Student: The target is a C-type lectin domain-containing protein from Steinernema, possibly just one domain of it. Its site combines a helical stretch with loops rich in aromatic residues.

Target sequence: MPTKVDFIVADRTCKFSGSNLVSVTSYQDKNVLKEIVQSLHSLDDSVEHVWVGGYNFLEYGHWKWTDGTKFNVDVPQSPGFNCLSFDFKEETLLPTECFRNQAFVCARRGSNVTSTNAGSARYFQAILQF

Starting design, a 63-residue minibinder: PLRRQVMRSPTYRTEAVDGTEAEVAAVLAEAEANPNAEILDRGEEDGEYWALIYYDADDDDDQ

Modelled complex:
Amino acid sequence: MPTKVDFIVADRTCKFSGSNLVSVTSYQDKNVLKEIVQSLHSLDDSVEHVWVGGYNFLEYGHWKWTDGTKFNVDVPQSPGFNCLSFDFKEETLLPTECFRNQAFVCARRGSNVTSTNAGSARYFQAILQF
Amino acid sequence: PLRRQVMRSPTYRTEAVDGTEAEVAAVLAEAEANPNAEILDRGEEDGEYWALIYYDADDDDDQ
């Protein structure tokens, strides 16, 4: 079943596994993420949003990705909602309370592929509990 | 000037800061010296520096 944790624990969990919470910078990223979350939803129908790596803890600052990717997407400031989720049904990035327990998706770059030419060489994965 | 936001949960707290290079460097140096702290993110853009620091929950904070 999908593991549900708050944003900070999700971030640390991905990093412990050699990855980061996923950054979502293209429509291709959204499409891959939608497929993963649909699969999680089939296992646990309460999973409709997942943590992605966006955060903005200083409320009048800029959103940032935990993986260091430049933040290029338009996400509104929403006081009190300082972490970023992906809504797979709407295919949107959603400012969310950082302490909410949610499933999450990590991403890492593959070392066993010729990935010198594309960010699409990332591998997205969810963390499951037995 | 240094901006700071603390977020707390029962098991941890985090501190987000941004400011000048010297201001953020001081925060980072303090975090690096603290065995209960972990730097989760740091960066710079256009002369503005930032850091995100994780701390274990403070068991002595009962006042």

How do they meet?

Tutor: All structures and binding effects here are computed rather than measured. The binder lays the face of a sheet across the target's I8, Y55, F57, L58 and F99, with polar links to the target's D6, R12, K15 and Y55. Each round makes a change to the running best, initially this design.

Student: Label the binder's R8I variant as a predicted gain, loss or neutral for binding.

Tutor: Loss. Binder R8, on strand 1, only grazes target F99, yet with isoleucine the binder cannot be placed reliably. So faint a contact does not explain the result.

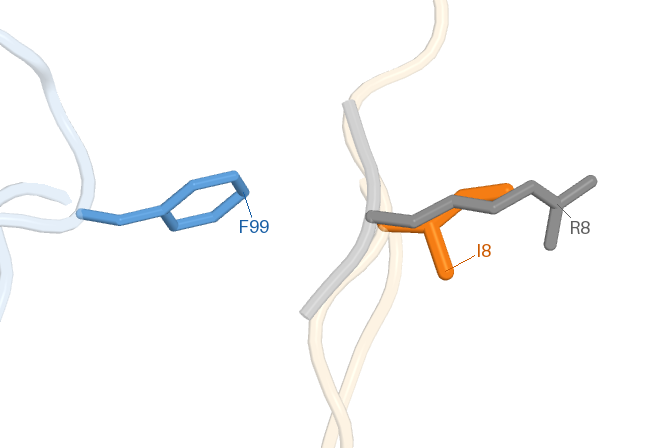
R8I near target F99, with the old side chain gray, the new one orange and the target residue blue. In every panel, a dashed line is a polar contact in that particular model; the text goes by what most predictions agree on, which may be fewer bonds.

Student: Is predicted binding enhanced by E38V?

Tutor: No, diminished. Binder E38, on strand 3, forms a salt bridge with target R12, whereas the short, uncharged valine finds no steady partner. Binder Y12 picks up target V9, but the binder's S9, L40 and L52 lose packing on the target's F99, I8 and Y55, respectively. The charge pair probably helps seat the whole sheet.

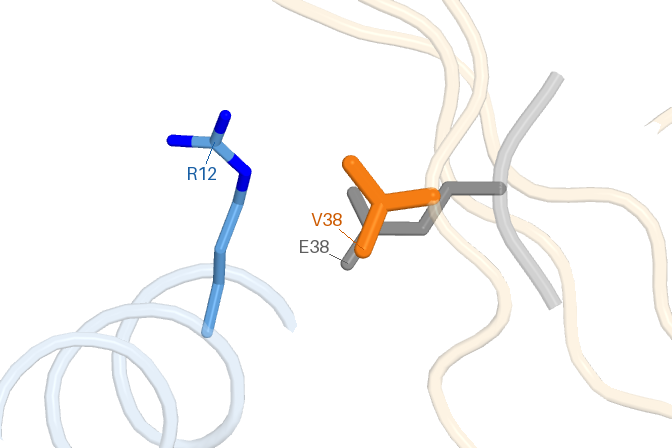
E38V beside target R12.

Student: Following A16L, how does the binder compare with the running best?

Tutor: It is predicted to bind far worse. Binder A16, on strand 2, nestles against target F57 and L58, and with leucine no dependable arrangement emerges. Both side chains are hydrophobic, so the likely trouble is size: a methyl group fits where a longer branch may hold the surfaces apart.

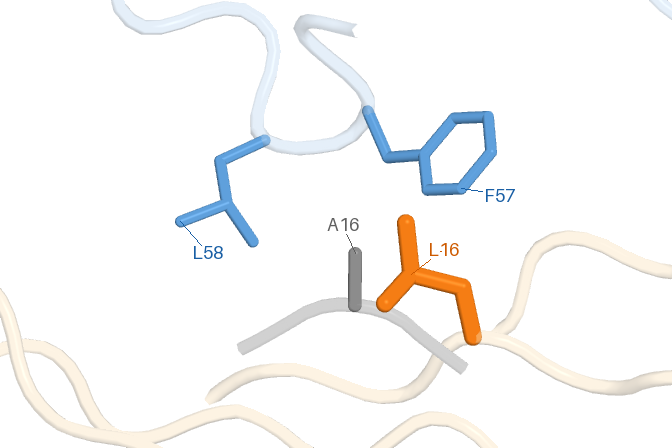
A16L with target F57 and L58.

Student: Sort V17K into one of three bins: stronger binder, weaker binder or no change.

Tutor: Weaker binder, by a wide predicted margin. Binder V17, on strand 2, hardly reaches target L58, but lysine leaves the docking uncertain. The contacts offer little explanation. Valine favors strands, so it may support the binder's own fold.

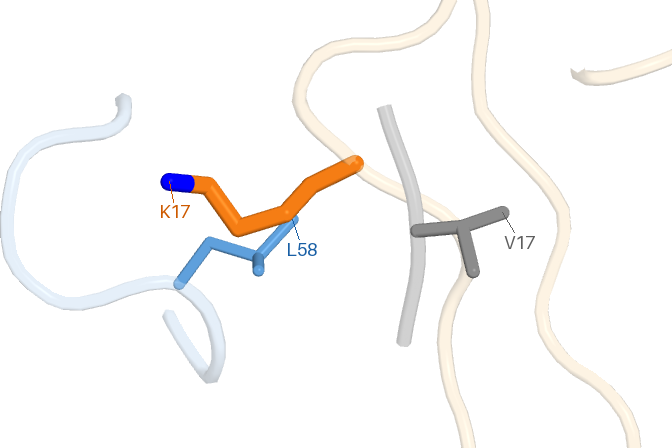
V17K near target L58, with the variant laid onto the earlier design's pose.

Student: Can you tell me how binding shifts, if at all, with S9T?

Tutor: It shifts sharply downward in the prediction. Binder S9, on strand 1, rests against target F99, while the threonine variant has no trustworthy placement. Threonine keeps the hydroxyl, so its extra methyl perhaps crowds this spot or alters the local backbone.

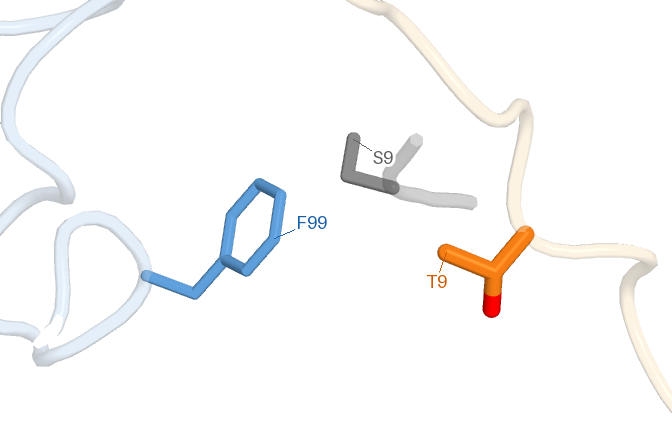
S9T beside target F99, with the variant superimposed on the earlier design's pose.

Student: Is R3K a gain, a loss or neutral?

Tutor: Neutral, as modelled, so the starting design remains the running best. Binder R3, on strand 1, leans on target L58, which lysine only brushes. Packing also lapses between the binder's M7, S9 and L40 and the target's C98, F99 and I8, respectively, at no evident cost. Another long, positive side chain seems adequate here.

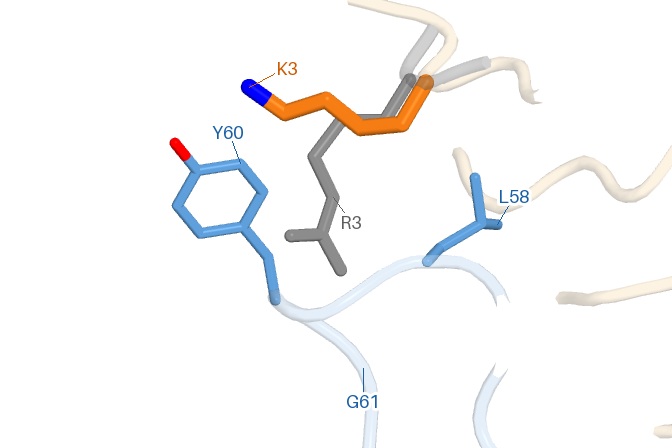
R3K with target L58, Y60 and G61.

Student: Does D18E enhance binding?

Tutor: Yes, predicted binding is enhanced, and D18E is carried forward. Binder D18, on strand 2, lies against target L58. Glutamate keeps that contact and adds a salt bridge to target K64, while binder R3 gains a hydrogen bond to the backbone of target E59. The extra methylene plausibly gives the same negative charge a more useful reach.

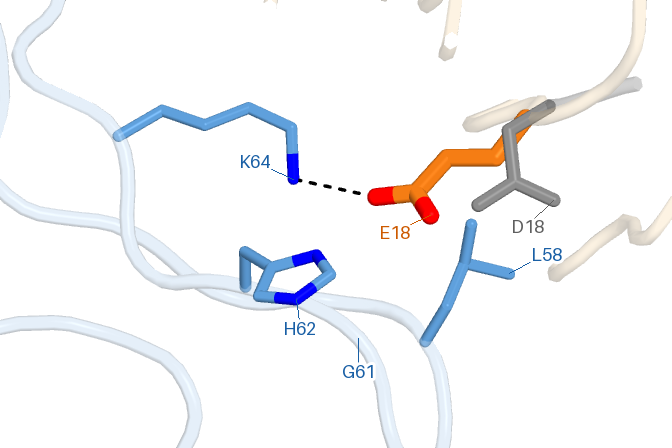
D18E with target L58, G61, H62 and K64.

Student: After D41M, how does the binder compare with the running best?

Tutor: It is expected to bind worse. Binder D41, on strand 3, both touches target Y55 and hydrogen-bonds to it. Methionine contacts target Y55 and T66 but gives up that bond. Binder E18 also loses its bridge to target K64, and binder L52 parts from target Y55. Added nonpolar contact apparently fails to repay these losses.

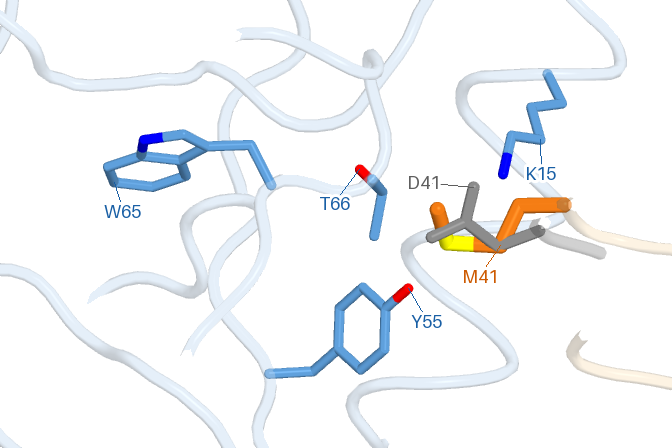
D41M among target K15, Y55, W65 and T66.

Student: Which bin takes Y12H: stronger, weaker or no change?

Tutor: Much weaker, by prediction. Binder Y12, on strand 2, hydrogen-bonds to target D6 and presses against target D6 and I8. With histidine, no convincing complex emerges. Its smaller, more polar ring probably cannot match both the reach of tyrosine's hydroxyl and the cover it gives the target's isoleucine.

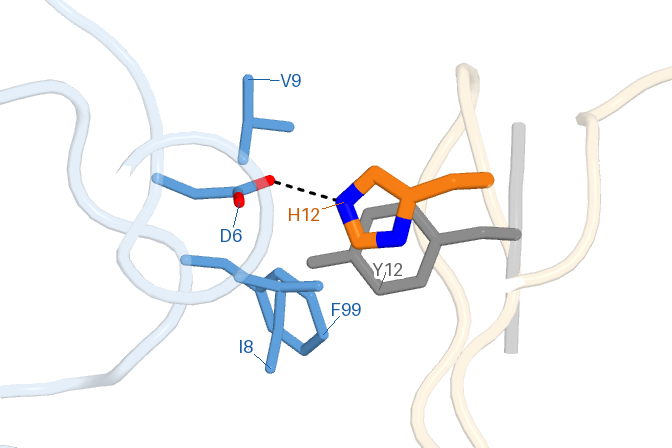
Y12H with target D6, I8, V9 and F99.

Student: How does binding shift, if at all, with D41S?

Tutor: Computed binding shifts downward. Serine trades aspartate's hold on target Y55 for hydrogen bonds to target K15 and the backbone of target T66. Among other rearrangements, binder R3 switches from the backbone of target E59 to a salt bridge with it, and binder E18 sits near that same negative residue. The new bonds seem a poor substitute for engaging the tyrosine, and charge repulsion may add to the cost.

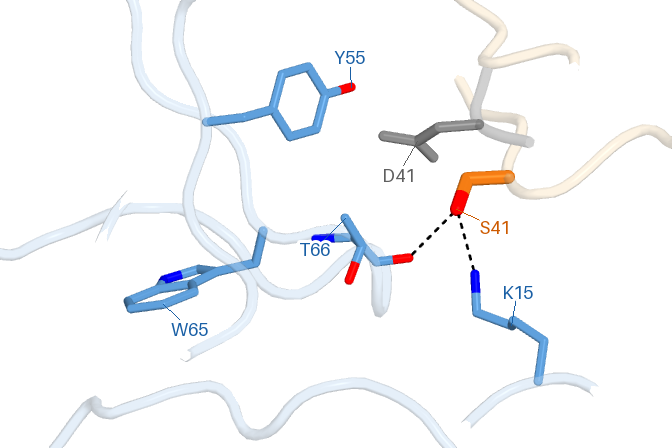
D41S among target K15, Y55, W65 and T66.

Student: How would you label R8S: gain, loss or neutral?

Tutor: A predicted loss. Serine, like the binder's arginine before it, only skims target F99, and no other contact comes or goes. The interface gives no clear reason for the drop.

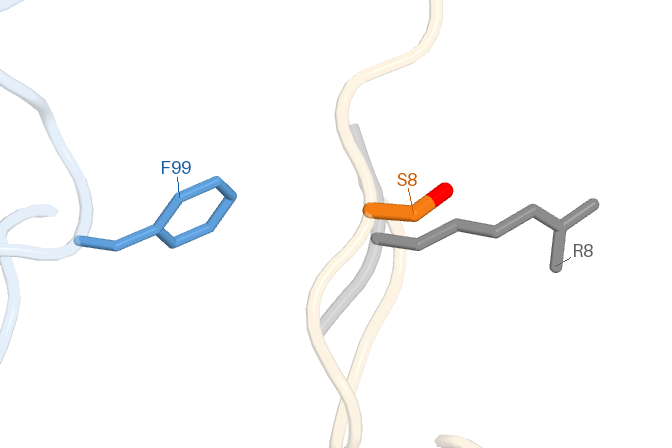
R8S near target F99.

Student: Is binding enhanced by D41L?

Tutor: No, it is predicted to be diminished. Leucine sits against target Y55 and T66 but cannot make aspartate's hydrogen bond. The binder's R3, L40 and L52 also lose their respective links to the target's E59 backbone, I8 and Y55. As with methionine, touching the tyrosine without bonding to it appears insufficient.

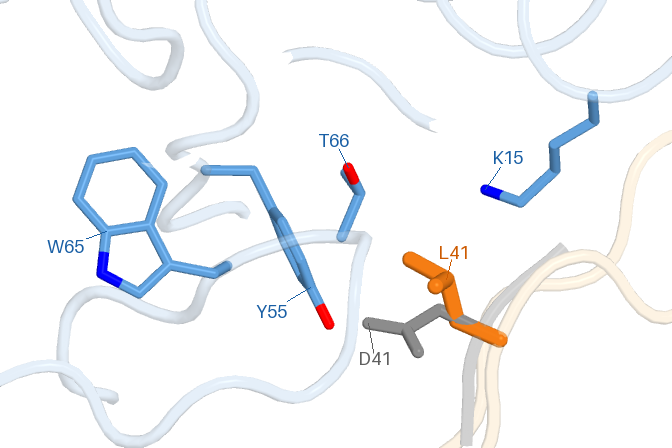
D41L among target K15, Y55, W65 and T66.

Student: Following E48G, how does the binder stand against the running best?

Tutor: Its modelled binding is far worse. Binder E48, on strand 4, has only glancing contact with target H62, yet the glycine variant has no reliable bound position. That contact cannot account for so much, though glycine's flexibility may loosen the strand.

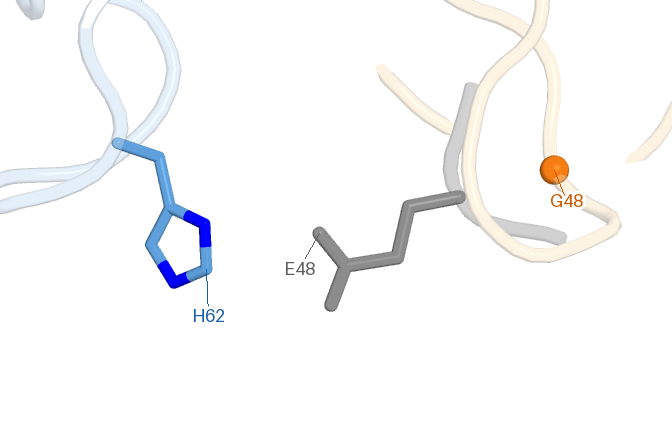
E48G near target H62.

Student: Sort R3E as stronger, weaker or no change.

Tutor: Far weaker, as computed. In the running best, binder R3 donates a hydrogen bond to the backbone of target E59, and with glutamate the docking becomes doubtful. Glutamate cannot donate that bond and may be repelled by the target's acid. Lysine's earlier tolerance also fits a preference for positive charge.

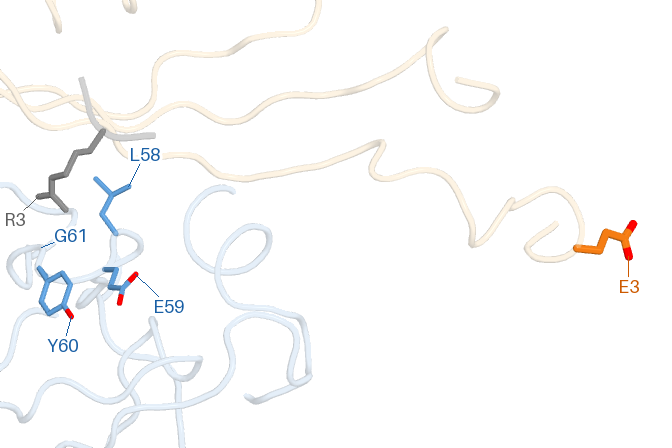
R3E with target L58, E59, Y60 and G61, the variant laid onto the earlier design's pose.

Student: Could you tell me whether binding shifts with D41N?

Tutor: It shifts upward in the prediction, making D18E+D41N the running best. Asparagine preserves aspartate's hydrogen bond and packing with target Y55, then adds contact with target T66 and a hydrogen bond to the backbone of target W65. Binder R3 also bonds to the backbone of target Y60. The amide probably suits this spot because it keeps aspartate's shape while supplying a donor. Methionine, serine and leucine removed the charge too, but all lost the bond to the tyrosine.

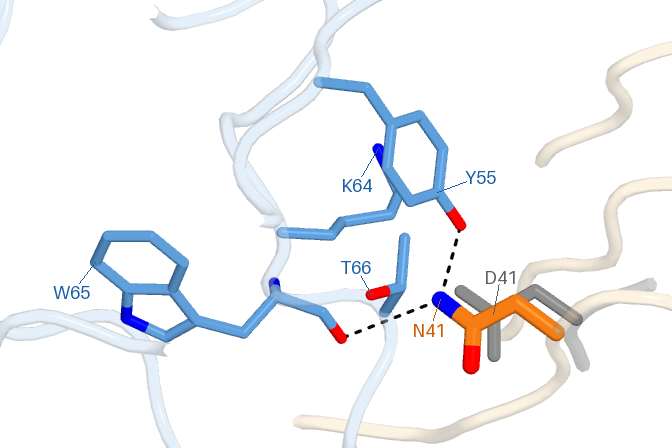
D41N among target Y55, K64, W65 and T66.

Student: Label W50F as gain, loss or neutral.

Tutor: A predicted gain, and W50F joins the running best. On binder strand 4, either ring lies against target K64. Elsewhere, binder Q5 now meets target F57, while binder R3 loses its bond to the backbone of target Y60. The smaller ring may let the sheet settle differently while still covering the lysine's hydrocarbon stem, but the contacts leave the cause open.

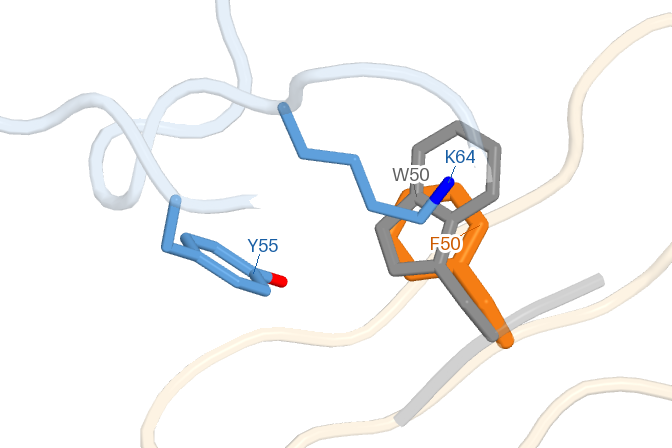
W50F with target Y55 and K64.

Student: Does Q5V enhance binding?

Tutor: No, predicted binding is greatly diminished. Binder Q5, on strand 1, rests on target F57, whereas valine contacts target L58 instead. Binder N41 loses its bond to the backbone of target W65, and binder E18 comes near the like charge of target E59. New salt bridges, from binder R3 to target E59 and binder E45 to target K64, do not rescue it. Glutamine's longer reach may help keep the sheet aligned.

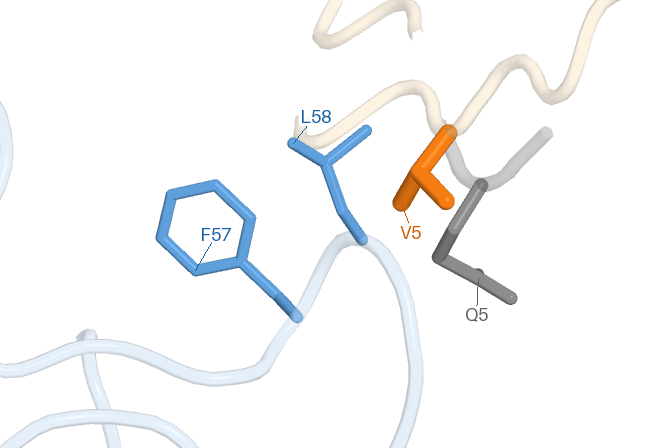
Q5V with target F57 and L58.

Student: With R8W, how does the binder compare with the running best?

Tutor: It is predicted to bind worse. Tryptophan, like arginine, scarcely meets target F99. Branched, small polar and aromatic replacements have now all fallen short, so binder R8 may have a role that its contacts do not reveal.

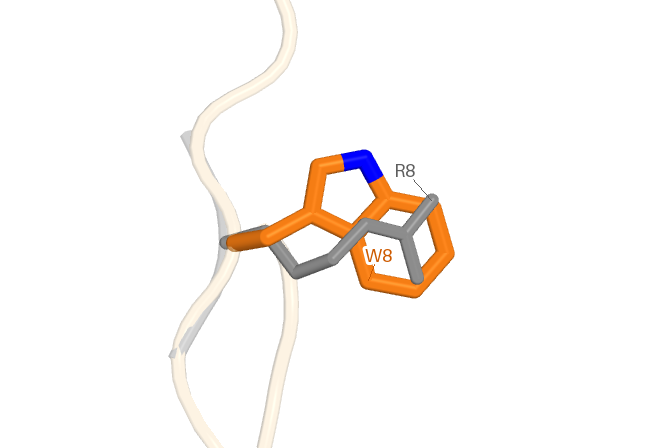
R8W, with no target residue close enough to be drawn.

Student: Where does E18L belong: stronger, weaker or no change?

Tutor: Weaker, with a large predicted drop. Binder E18 lies against target L58, but the leucine variant docks differently, with binder L18 against target V32 and F124 and its backbone hydrogen-bonded to that of target R122. Replacing an acid with a greasy side chain may favor a competing placement, so this is more than a local swap.

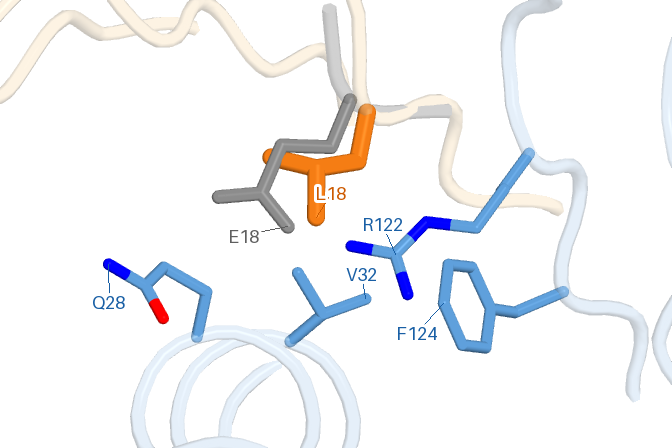
E18L with target Q28, V32, R122 and F124, the old binder laid onto the new pose.

Student: Which design is best overall?

Tutor: D18E+D41N+W50F, which has a confidently modelled interface and is predicted to bind far better than the start.

Its sequence: PLRRQVMRSPTYRTEAVEGTEAEVAAVLAEAEANPNAEILNRGEEDGEYFALIYYDADDDDDQ

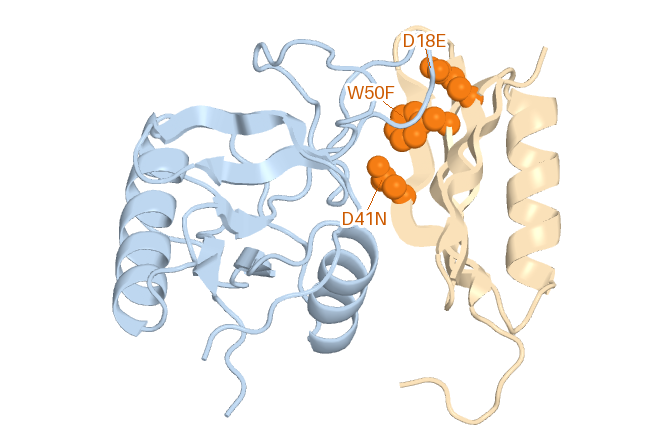
The whole final complex, with the target pale blue, the binder pale orange and side chains that differ from the start as orange spheres.

Student: So what does this target want from a binder?

Tutor: The predictions favor a closely fitted sheet over the target's F57, L58 and F99, with small side chains at binder A16 and S9 and longer ones at binder Q5 and M7. Around the target's helix, they favor binder Y12 bonding to target D6 and binder E38 pairing with target R12. The binder's L40 and Y54 cover target I8, and its L52 spans target Y55 and F57, though these, like binder M7, were never varied.

At binder position 41, they favor an amide that bonds to both target Y55 and the nearby backbone, and at binder position 50, phenylalanine over tryptophan against target K64. Glutamate is preferred at binder position 18, beside target L58, although its salt bridge to target K64 is absent from the final complex.

They disfavor extra bulk at the binder's small residues, hydrophobic replacements for its polar contacts, and an acid at binder position 3. They also favor keeping the binder's R8, V17 and E48: a residue that hardly touches the target can still be costly to change.